# Mutations in a minibinder against a Rhodobacterales antibiotic biosynthesis monooxygenase

The target, an antibiotic biosynthesis monooxygenase from Rhodobacterales or one domain of it: MYSRIFTFCFQSLDAAKIGVGHLSTEIGGAIAQANIASLNILLHKEGKVTMVVRFDSLEDMNRFTQEQSRVLAGIQDVFKLREMTQNTAVSVYVFNREAATTIA

The starting minibinder, 81 residues long: PNTDEVLLFFDSDGKLRLLVIGKDIKAYAEQDKDGNVTVTVYPKNSPYAKSGAPSEADVESRVVFTREELEAVKEEDRELQ

Predicted structure:
């Protein structure tokens, strides 16, 4: 399984909180269309946000990157991010504590 | 839903990194002389003392990635940077 890791360095924690809301709406709204297997948005101290998007295939991951590039660039411009980076990662361990109670 | 996850990637300087998602786990990676990487996942409160290796009783998961698998990850990142 492959993941894209995005790092967004916002100007402040308050800006990052707003940014998390926008990321949740924009990327969370695209989960079914983009075949996203998992979406995690982590808020860190000092305005750092990490977004991890997991896919079942490289093809889905590469398509997501192409289709969402404008949304991500827009977030960088609107929020005046101090830094935005992305990396490809391999998921080496996955455990869902609540998956066993949900059949869907 | 609460998901524990460990991800392996290379940073912008080309250094091997782990991202750990979860409150109760930790992980580390060791690279051997052939370039293969072993990722060890263990409970956060495990004593991780001197050599950086937990005891076998504390290990929840151990996964090995070959040099070839790691180079594929690097190749994907090259097109992003």
């Amino acid at each position: 399984m492959y993941s894209r890791i995005f790092t967004f360095c916002f100007q402040s924690l308050d800006a990052a909180k707003i940014g998390v809301g926008h990321l949740s709406t924009e990327i969370g709204g695209a989960i079914a269309q983009a075949n996203i297997a998992s979406l995690n948005i982590l808020l860190h101290k000092e305005g750092k946000v990490t977004m991890v998007v997991r896919f079942d295939s490289l093809e889905d991951m590469n398509r997501f990157t192409q289709e969402q590039s404008r949304v991500l660039a827009g977030i960088q411009d609107v929020f005046k991010l101090r830094e935005m980076t992305q990396n490809t990662a391999v998921s080496v361990y996955v455990f869902n504590r609540e998956a066993a109670t949900t059949i869907a | 839903p609460n998901t524990d996850e460990v991800l392996l990637f290379f940073d912008s300087d080309g250094k091997l990194r782990l991202l750990v998602i979860g409150k109760d786990i930790k992980a580390y990676a060791e690279q051997d002389k052939d370039g293969n990487v072993t990722v060890t996942v263990y409970p956060k409160n495990s004593p991780y003392a001197k050599s950086g290796a937990p005891s076998e009783a504390d290990v929840e998961s151990r996964v090995v990635f070959t040099r070839e698998e790691l180079e594929a990850v690097k190749e994907e990142d090259r097109e992003l940077q």

In the starting model, the binder's first strand ran alongside target residues N87 to F95 and paired with them through backbone hydrogen bonds. On one side of this pairing, binder L7, F9, L19 and I21 covered a patch that included target I5, V52 and A89. On the other, binder V6 and residues from the third, fourth and fifth strands gathered around target V90, V92 and Y93. A binder helix lay against target T88, and the binder's N-terminal loop reached target R97.

All structures and effects described here came from computation, with none measured by experiment. Each design was made from the best one so far, called the reference, and compared with it.

1. Under D4S, the predicted affinity did not move appreciably. Binder D4, in the first strand, had made a backbone hydrogen bond with target F95 and a salt bridge with target R97. Serine kept the backbone bond and gave up the charge pair, while binder L7 picked up target I5. The salt bridge therefore seemed dispensable, and the starting design remained the reference.

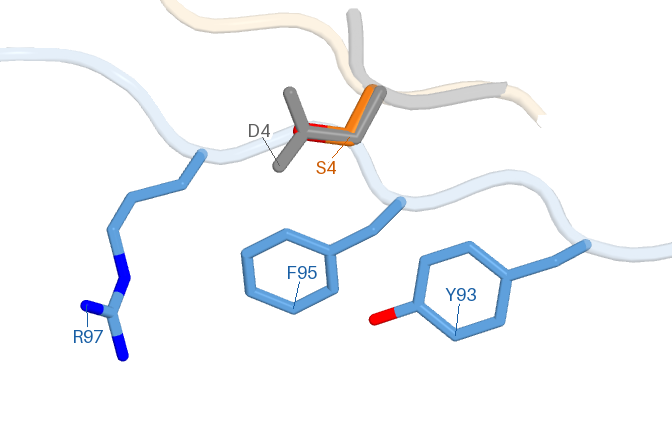
D4S near target Y93, F95 and R97, with the old side chain in gray, the new one in orange and target residues in blue. Each close-up shows one of several predicted models, with close polar atoms joined by dashes; only those that persist from model to model count as bonds in the text.

2. With F9T+V39W in place, predicted binding was weaker than for the reference. Binder F9, in the first strand, had rested against target I5, N87 and A89, and binder V39, in the fourth, against target V92. The mutant could not be placed reliably. Losing an aromatic ring or forcing in a bulky tryptophan could each have hurt, but their effects were not separated. Neither was kept.

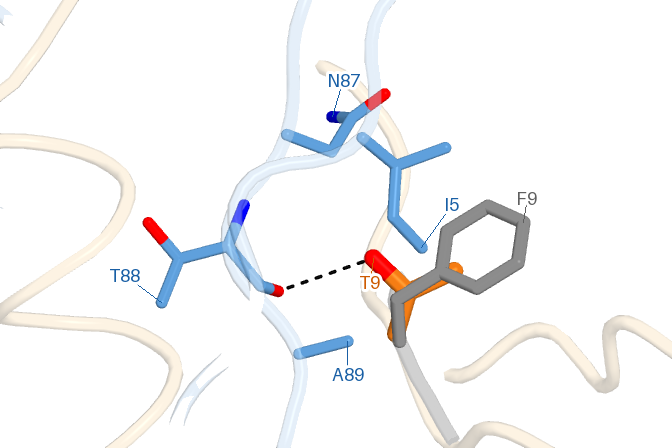
F9T beside target I5, N87, T88 and A89.

3. For D4W, the computed interface was likely as good as that of the reference. Tryptophan preserved the backbone bond to target F95 and exchanged the salt bridge for packing against target Y93 and F95. With aspartate, serine and tryptophan faring alike, binder position 4 appeared to contribute mainly through its backbone. D4 stayed.

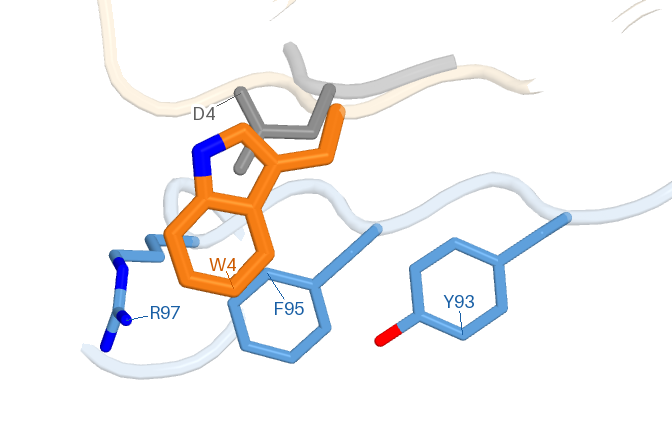
D4W with target Y93, F95 and R97.

4. Once E60L was made, the modelled interaction was greatly strengthened. Binder E60, in the fifth strand, had hydrogen-bonded to target Y93, and leucine packed against that tyrosine instead. Elsewhere, binder L8 gained contact with target V90, and binder D77 left target N87. A plausible reading was that a nonpolar neighbor suited the ring better than a carboxylate, which is costly to strip of water. This design became the reference.

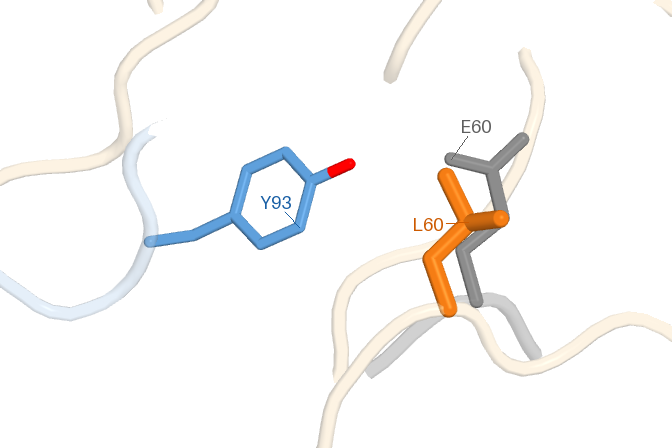
E60L next to target Y93.

5. Under V6Y, the predicted affinity fell sharply. Binder V6 had sat in the middle of the paired strand, making both backbone hydrogen bonds and packing contacts with target V92 and Y93. No dependable arrangement emerged for the mutant, so crowding by the much larger ring was only a suspicion. The reference kept its valine.

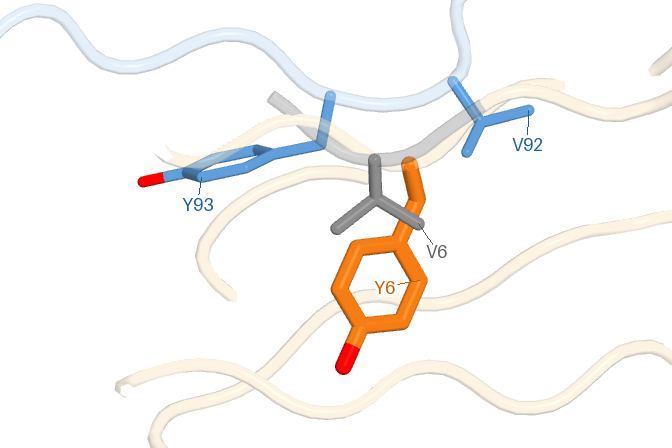
V6Y alongside target V92 and Y93.

6. With L8K in place, binding was predicted to be far weaker than for the reference. Binder L8, in the first strand, had touched target V90 and shared a backbone hydrogen bond with it. The mutant's position on the target was uncertain, but a charge in these nonpolar surroundings could have disturbed either the interface or the binder's own fold. L8 was retained.

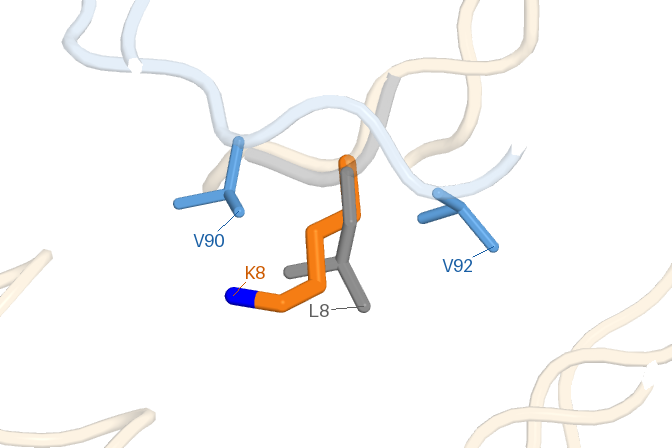
L8K near target V90 and V92.

7. The computed interface for S61A was likely on a par with the reference. At this fifth-strand position, serine and alanine both lay against target Y93. Removing the hydroxyl left the contacts intact, suggesting that it had contributed little. The mutation was not carried forward.

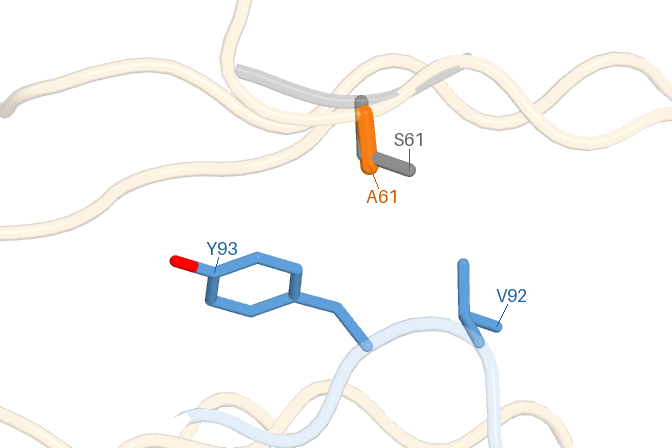
S61A beside target V92 and Y93.

8. Once F65V was made, the predicted interaction was strengthened. Binder F65, in the fifth strand, had spanned target V90 and V92, whereas valine reached only V90. Binder L8 and V73 lost their packing against V90, but binder E5 gained a hydrogen bond to target S91, and binder L7 and E76 met target A89 and M61, respectively. The smaller residue, well suited to a strand, may have let the surfaces settle together more comfortably. The reference now carried E60L+F65V.

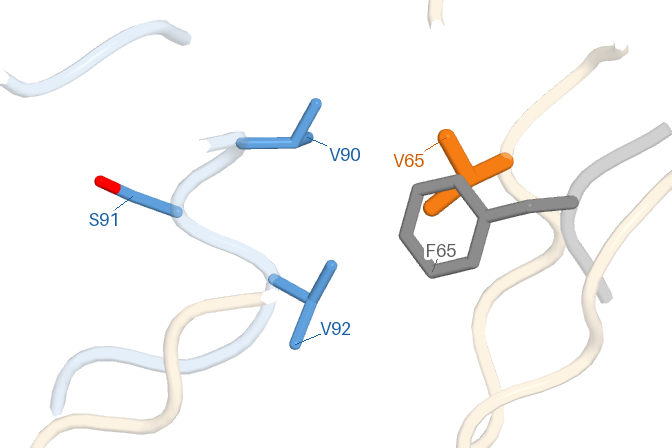
F65V with target V90, S91 and V92.

9. Under I25V, the expected affinity stayed about level. Binder I25, in the third strand, had leaned on target Y93, which the shorter valine only grazed. Binder T3 gained contact with target N96 and binder D24 a salt bridge to target R97, while binder D77 lost its packing against target T88. These shifts may have offset one another, and I25 stayed.

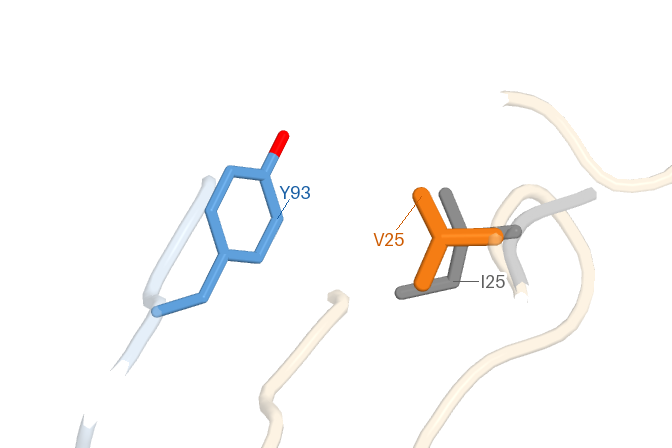
I25V next to target Y93.

10. With V6Y in place, now on the E60L+F65V background, predicted binding was far weaker than for the reference. Tyrosine kept the backbone bonds to target V92 and Y93, but packed only against Y93. New contacts elsewhere, including binder V73 with target A89, did not compensate. Valine's compact fit against target V92 seemed to matter beyond the strand pairing itself, and the mutation was dropped.

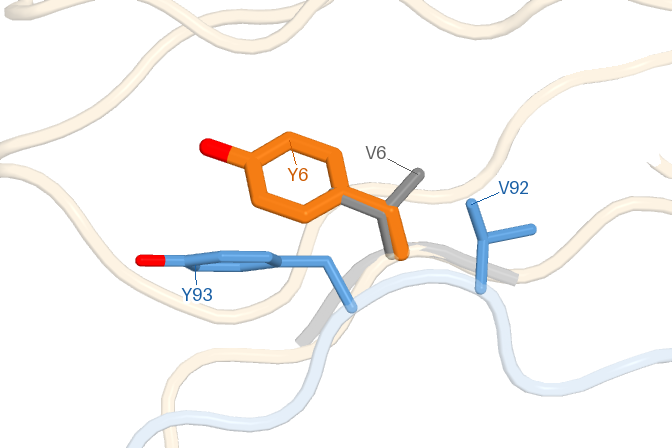
V6Y near target V92 and Y93.

11. For V6M, the computed interface was likely worse than that of the reference. Methionine held on to target V92 and reached V94, but lost both the packing and the backbone bond with Y93. Hydrogen bonds from binder N2 to target R97 and binder E5 to target S91 also disappeared. Both larger replacements had thus given up part of valine's grip, suggesting a site shaped for a short, branched side chain. V6 remained.

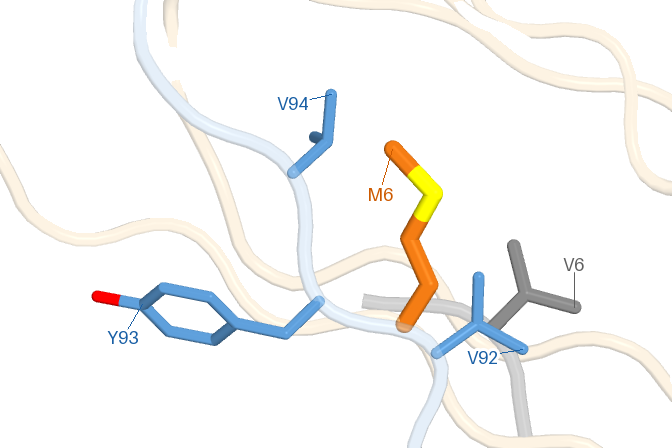
V6M alongside target V92, Y93 and V94.

12. Once N2Y+L60M was made, the predicted interaction was preserved at about the reference level. In the binder's N-terminal loop, tyrosine kept the backbone bond to target R97 and lay against that residue, giving up asparagine's hydrogen bond and packing with target E98. Binder M60 only brushed target Y93. Unless the mutations compensated for each other, close packing at position 60 was not essential. Neither was adopted.

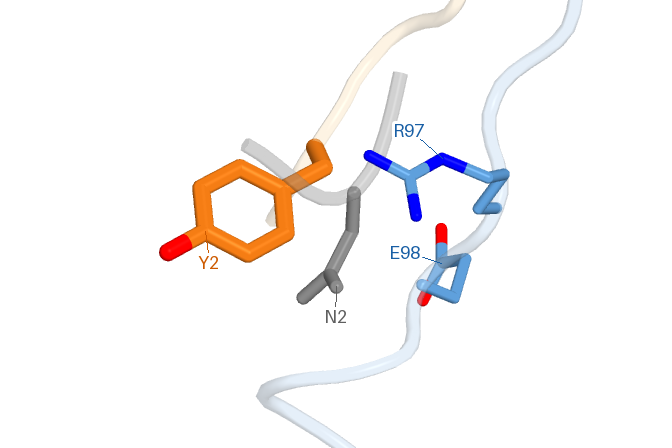
N2Y beside target R97 and E98.

13. Under L19Q+S61Y, the modelled affinity hardly moved. In the binder's second strand, glutamine lost leucine's contact with target I5, while binder Y61 met target Y93 as serine had. Binder F9 and F10 lost their contacts with target N87, though binder D77 gained one and binder D24 paired with target R97. The contacts did not clearly explain why so much rearrangement mattered so little. The reference stood.

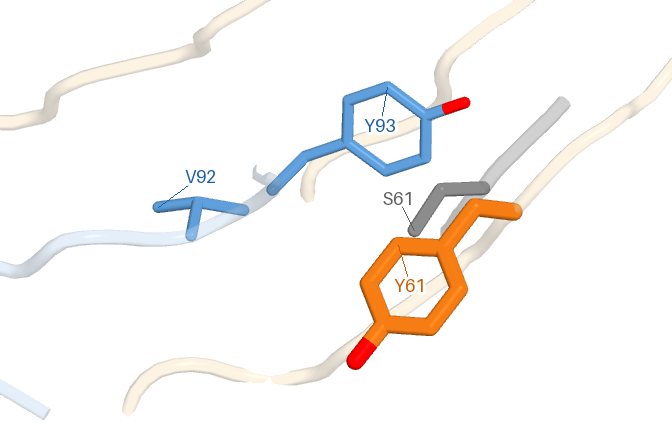
S61Y with target V92 and Y93.

14. With L7F in place, predicted binding was weaker than for the reference. Binder L7, in the first strand, had nestled among target I5, V52 and A89, whereas phenylalanine touched target S3, V52 and S91. Nearby, binder E5, F9 and L19 lost contacts with target S91, N87 and I5, respectively. The large nonpolar ring may have displaced its neighbors, and it was not kept.

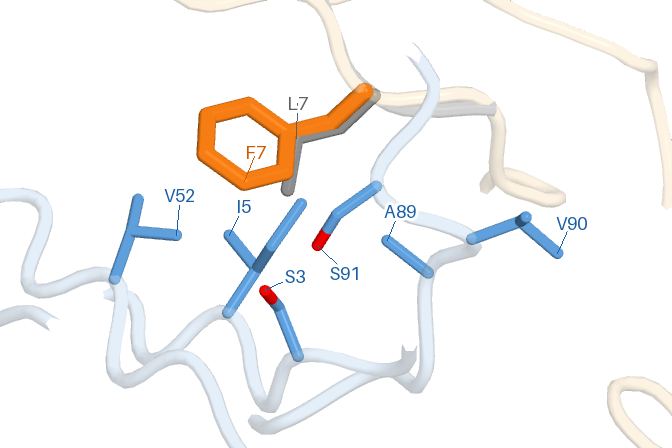
L7F among target S3, I5, V52, A89, V90 and S91.

15. The computed interface for N2H was likely equal to that of the reference. Histidine retained the backbone bond to target R97 and lost the contacts with target E98. As a single mutation, it showed more directly that those E98 contacts were probably of little value. Binder N2 stayed.

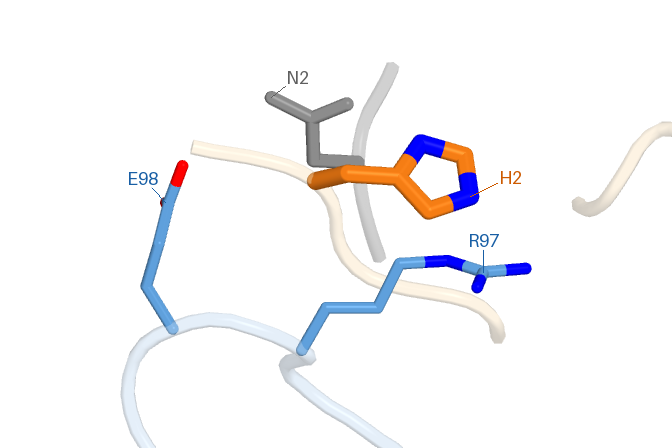
N2H near target R97 and E98.

16. Once L7H+E79K was made, the modelled interaction was strengthened. Binder H7 left target I5 and A89, stayed against V52, and both touched and hydrogen-bonded to S91, which lost its bond to binder E5. In the binder's helix, E79 had had no lasting target contact, and K79 only skimmed target N62. Histidine's ability to satisfy a serine hydroxyl, which phenylalanine lacks, offered one explanation, but neither mutation was tried alone. Both entered the reference.

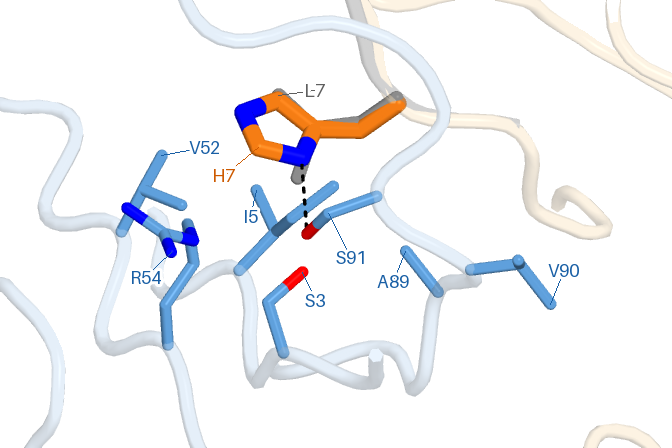
L7H among target S3, I5, V52, R54, A89, V90 and S91.

17. Under P1W+V73L, the predicted affinity moved downward. Binder P1 had rested on target L42 and made a backbone hydrogen bond to target R97, whereas tryptophan made only glancing contact with target R97, E98 and A99. In the helix, binder L73 kept target Y2 and T88 and added A89 and V90, while binder D77 lost its packing against T88. Either the loosened terminus or a crowded helix could have been responsible, and both mutations were set aside.

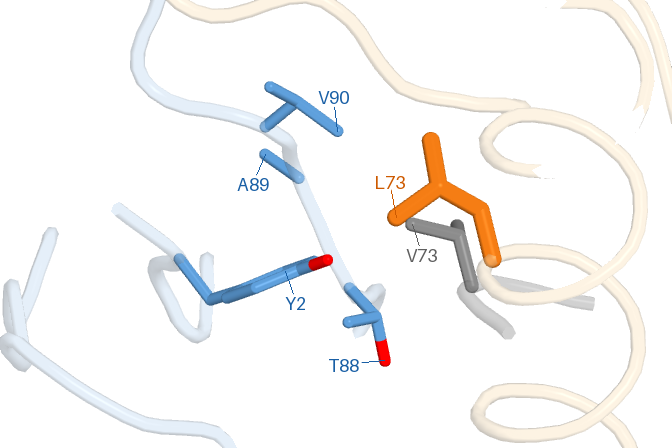
V73L beside target Y2, T88, A89 and V90.

18. With V65F in place, binding was predicted to be far weaker than for the reference. The restored phenylalanine again reached target V92 as well as V90. Binder H7, L60 and E76 gained contacts with target S3, Y93 and L58, respectively, while binder V73 lost target Y2. The added contacts did not explain the decline, but both comparisons at position 65 favored valine, perhaps because the ring strained the fit. V65 stayed.

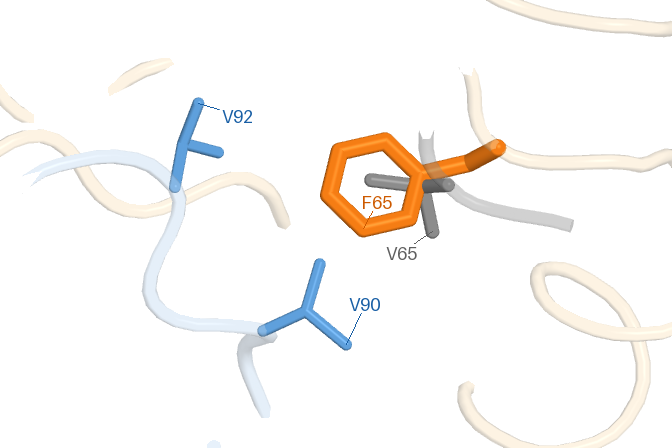
V65F with target V90 and V92.

19. For F9Y, the computed interface was likely equivalent to that of the reference. Tyrosine covered target I5, N87 and A89 just as binder F9 had. The ring appeared to do the work, with the added hydroxyl finding no hydrogen-bond partner on the target. The reference was unchanged.

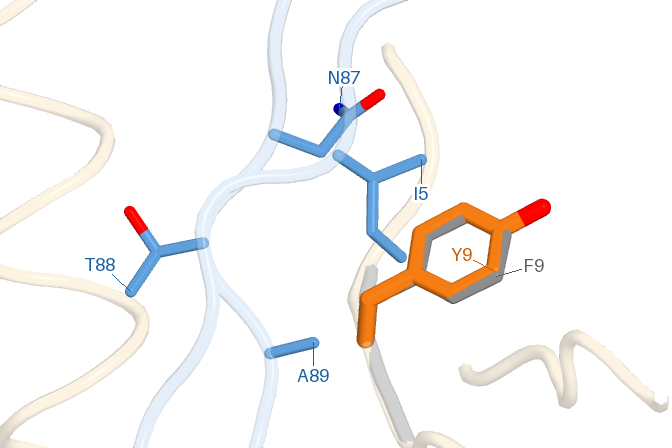
F9Y alongside target I5, N87, T88 and A89.

The best design overall was design 16, which carried L7H+E60L+F65V+E79K relative to the start. It was predicted to bind far better than the starting minibinder, and its interface was modelled with confidence.

Its sequence: PNTDEVHLFFDSDGKLRLLVIGKDIKAYAEQDKDGNVTVTVYPKNSPYAKSGAPSEADVLSRVVVTREELEAVKEEDRKLQ

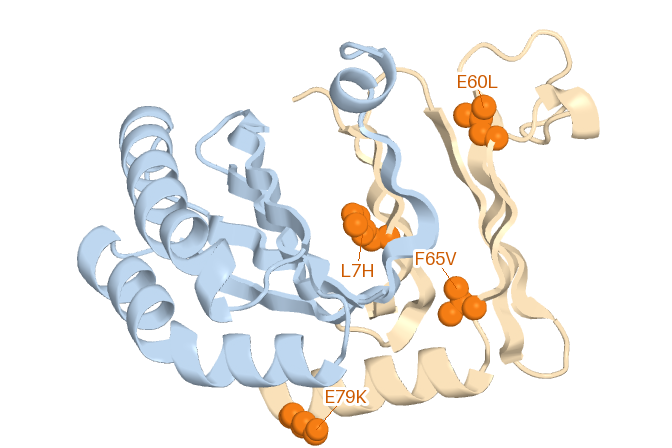
The whole final complex, with the target in pale blue, the binder in pale orange and the side chains that differ from the start as orange spheres.

Taken together, the predictions favored a binder that paired with the target's strand, using backbone hydrogen bonds from binder positions 2, 4, 6, 8 and 10 to the stretch from target R97 back to N87. At its center they favored compact valine at position 6, against target V92 and Y93, and leucine over lysine at position 8. Either phenylalanine or tyrosine served at binder position 9. Histidine at position 7, bonded to target S91, was favored when accompanied by binder K79.

In the binder's fifth strand, the predictions preferred valine at position 65, beside target V90, and an uncharged, nonpolar residue at position 60. L60 no longer packed steadily against target Y93 in the final model, so removing the glutamate may have mattered more than adding that contact. Binder positions 2, 4, 25 and 61 tolerated the replacements tried. The changes to avoid, by these predictions, were larger side chains at binder position 6, phenylalanine at 7 or 65, lysine at 8 and glutamate at 60.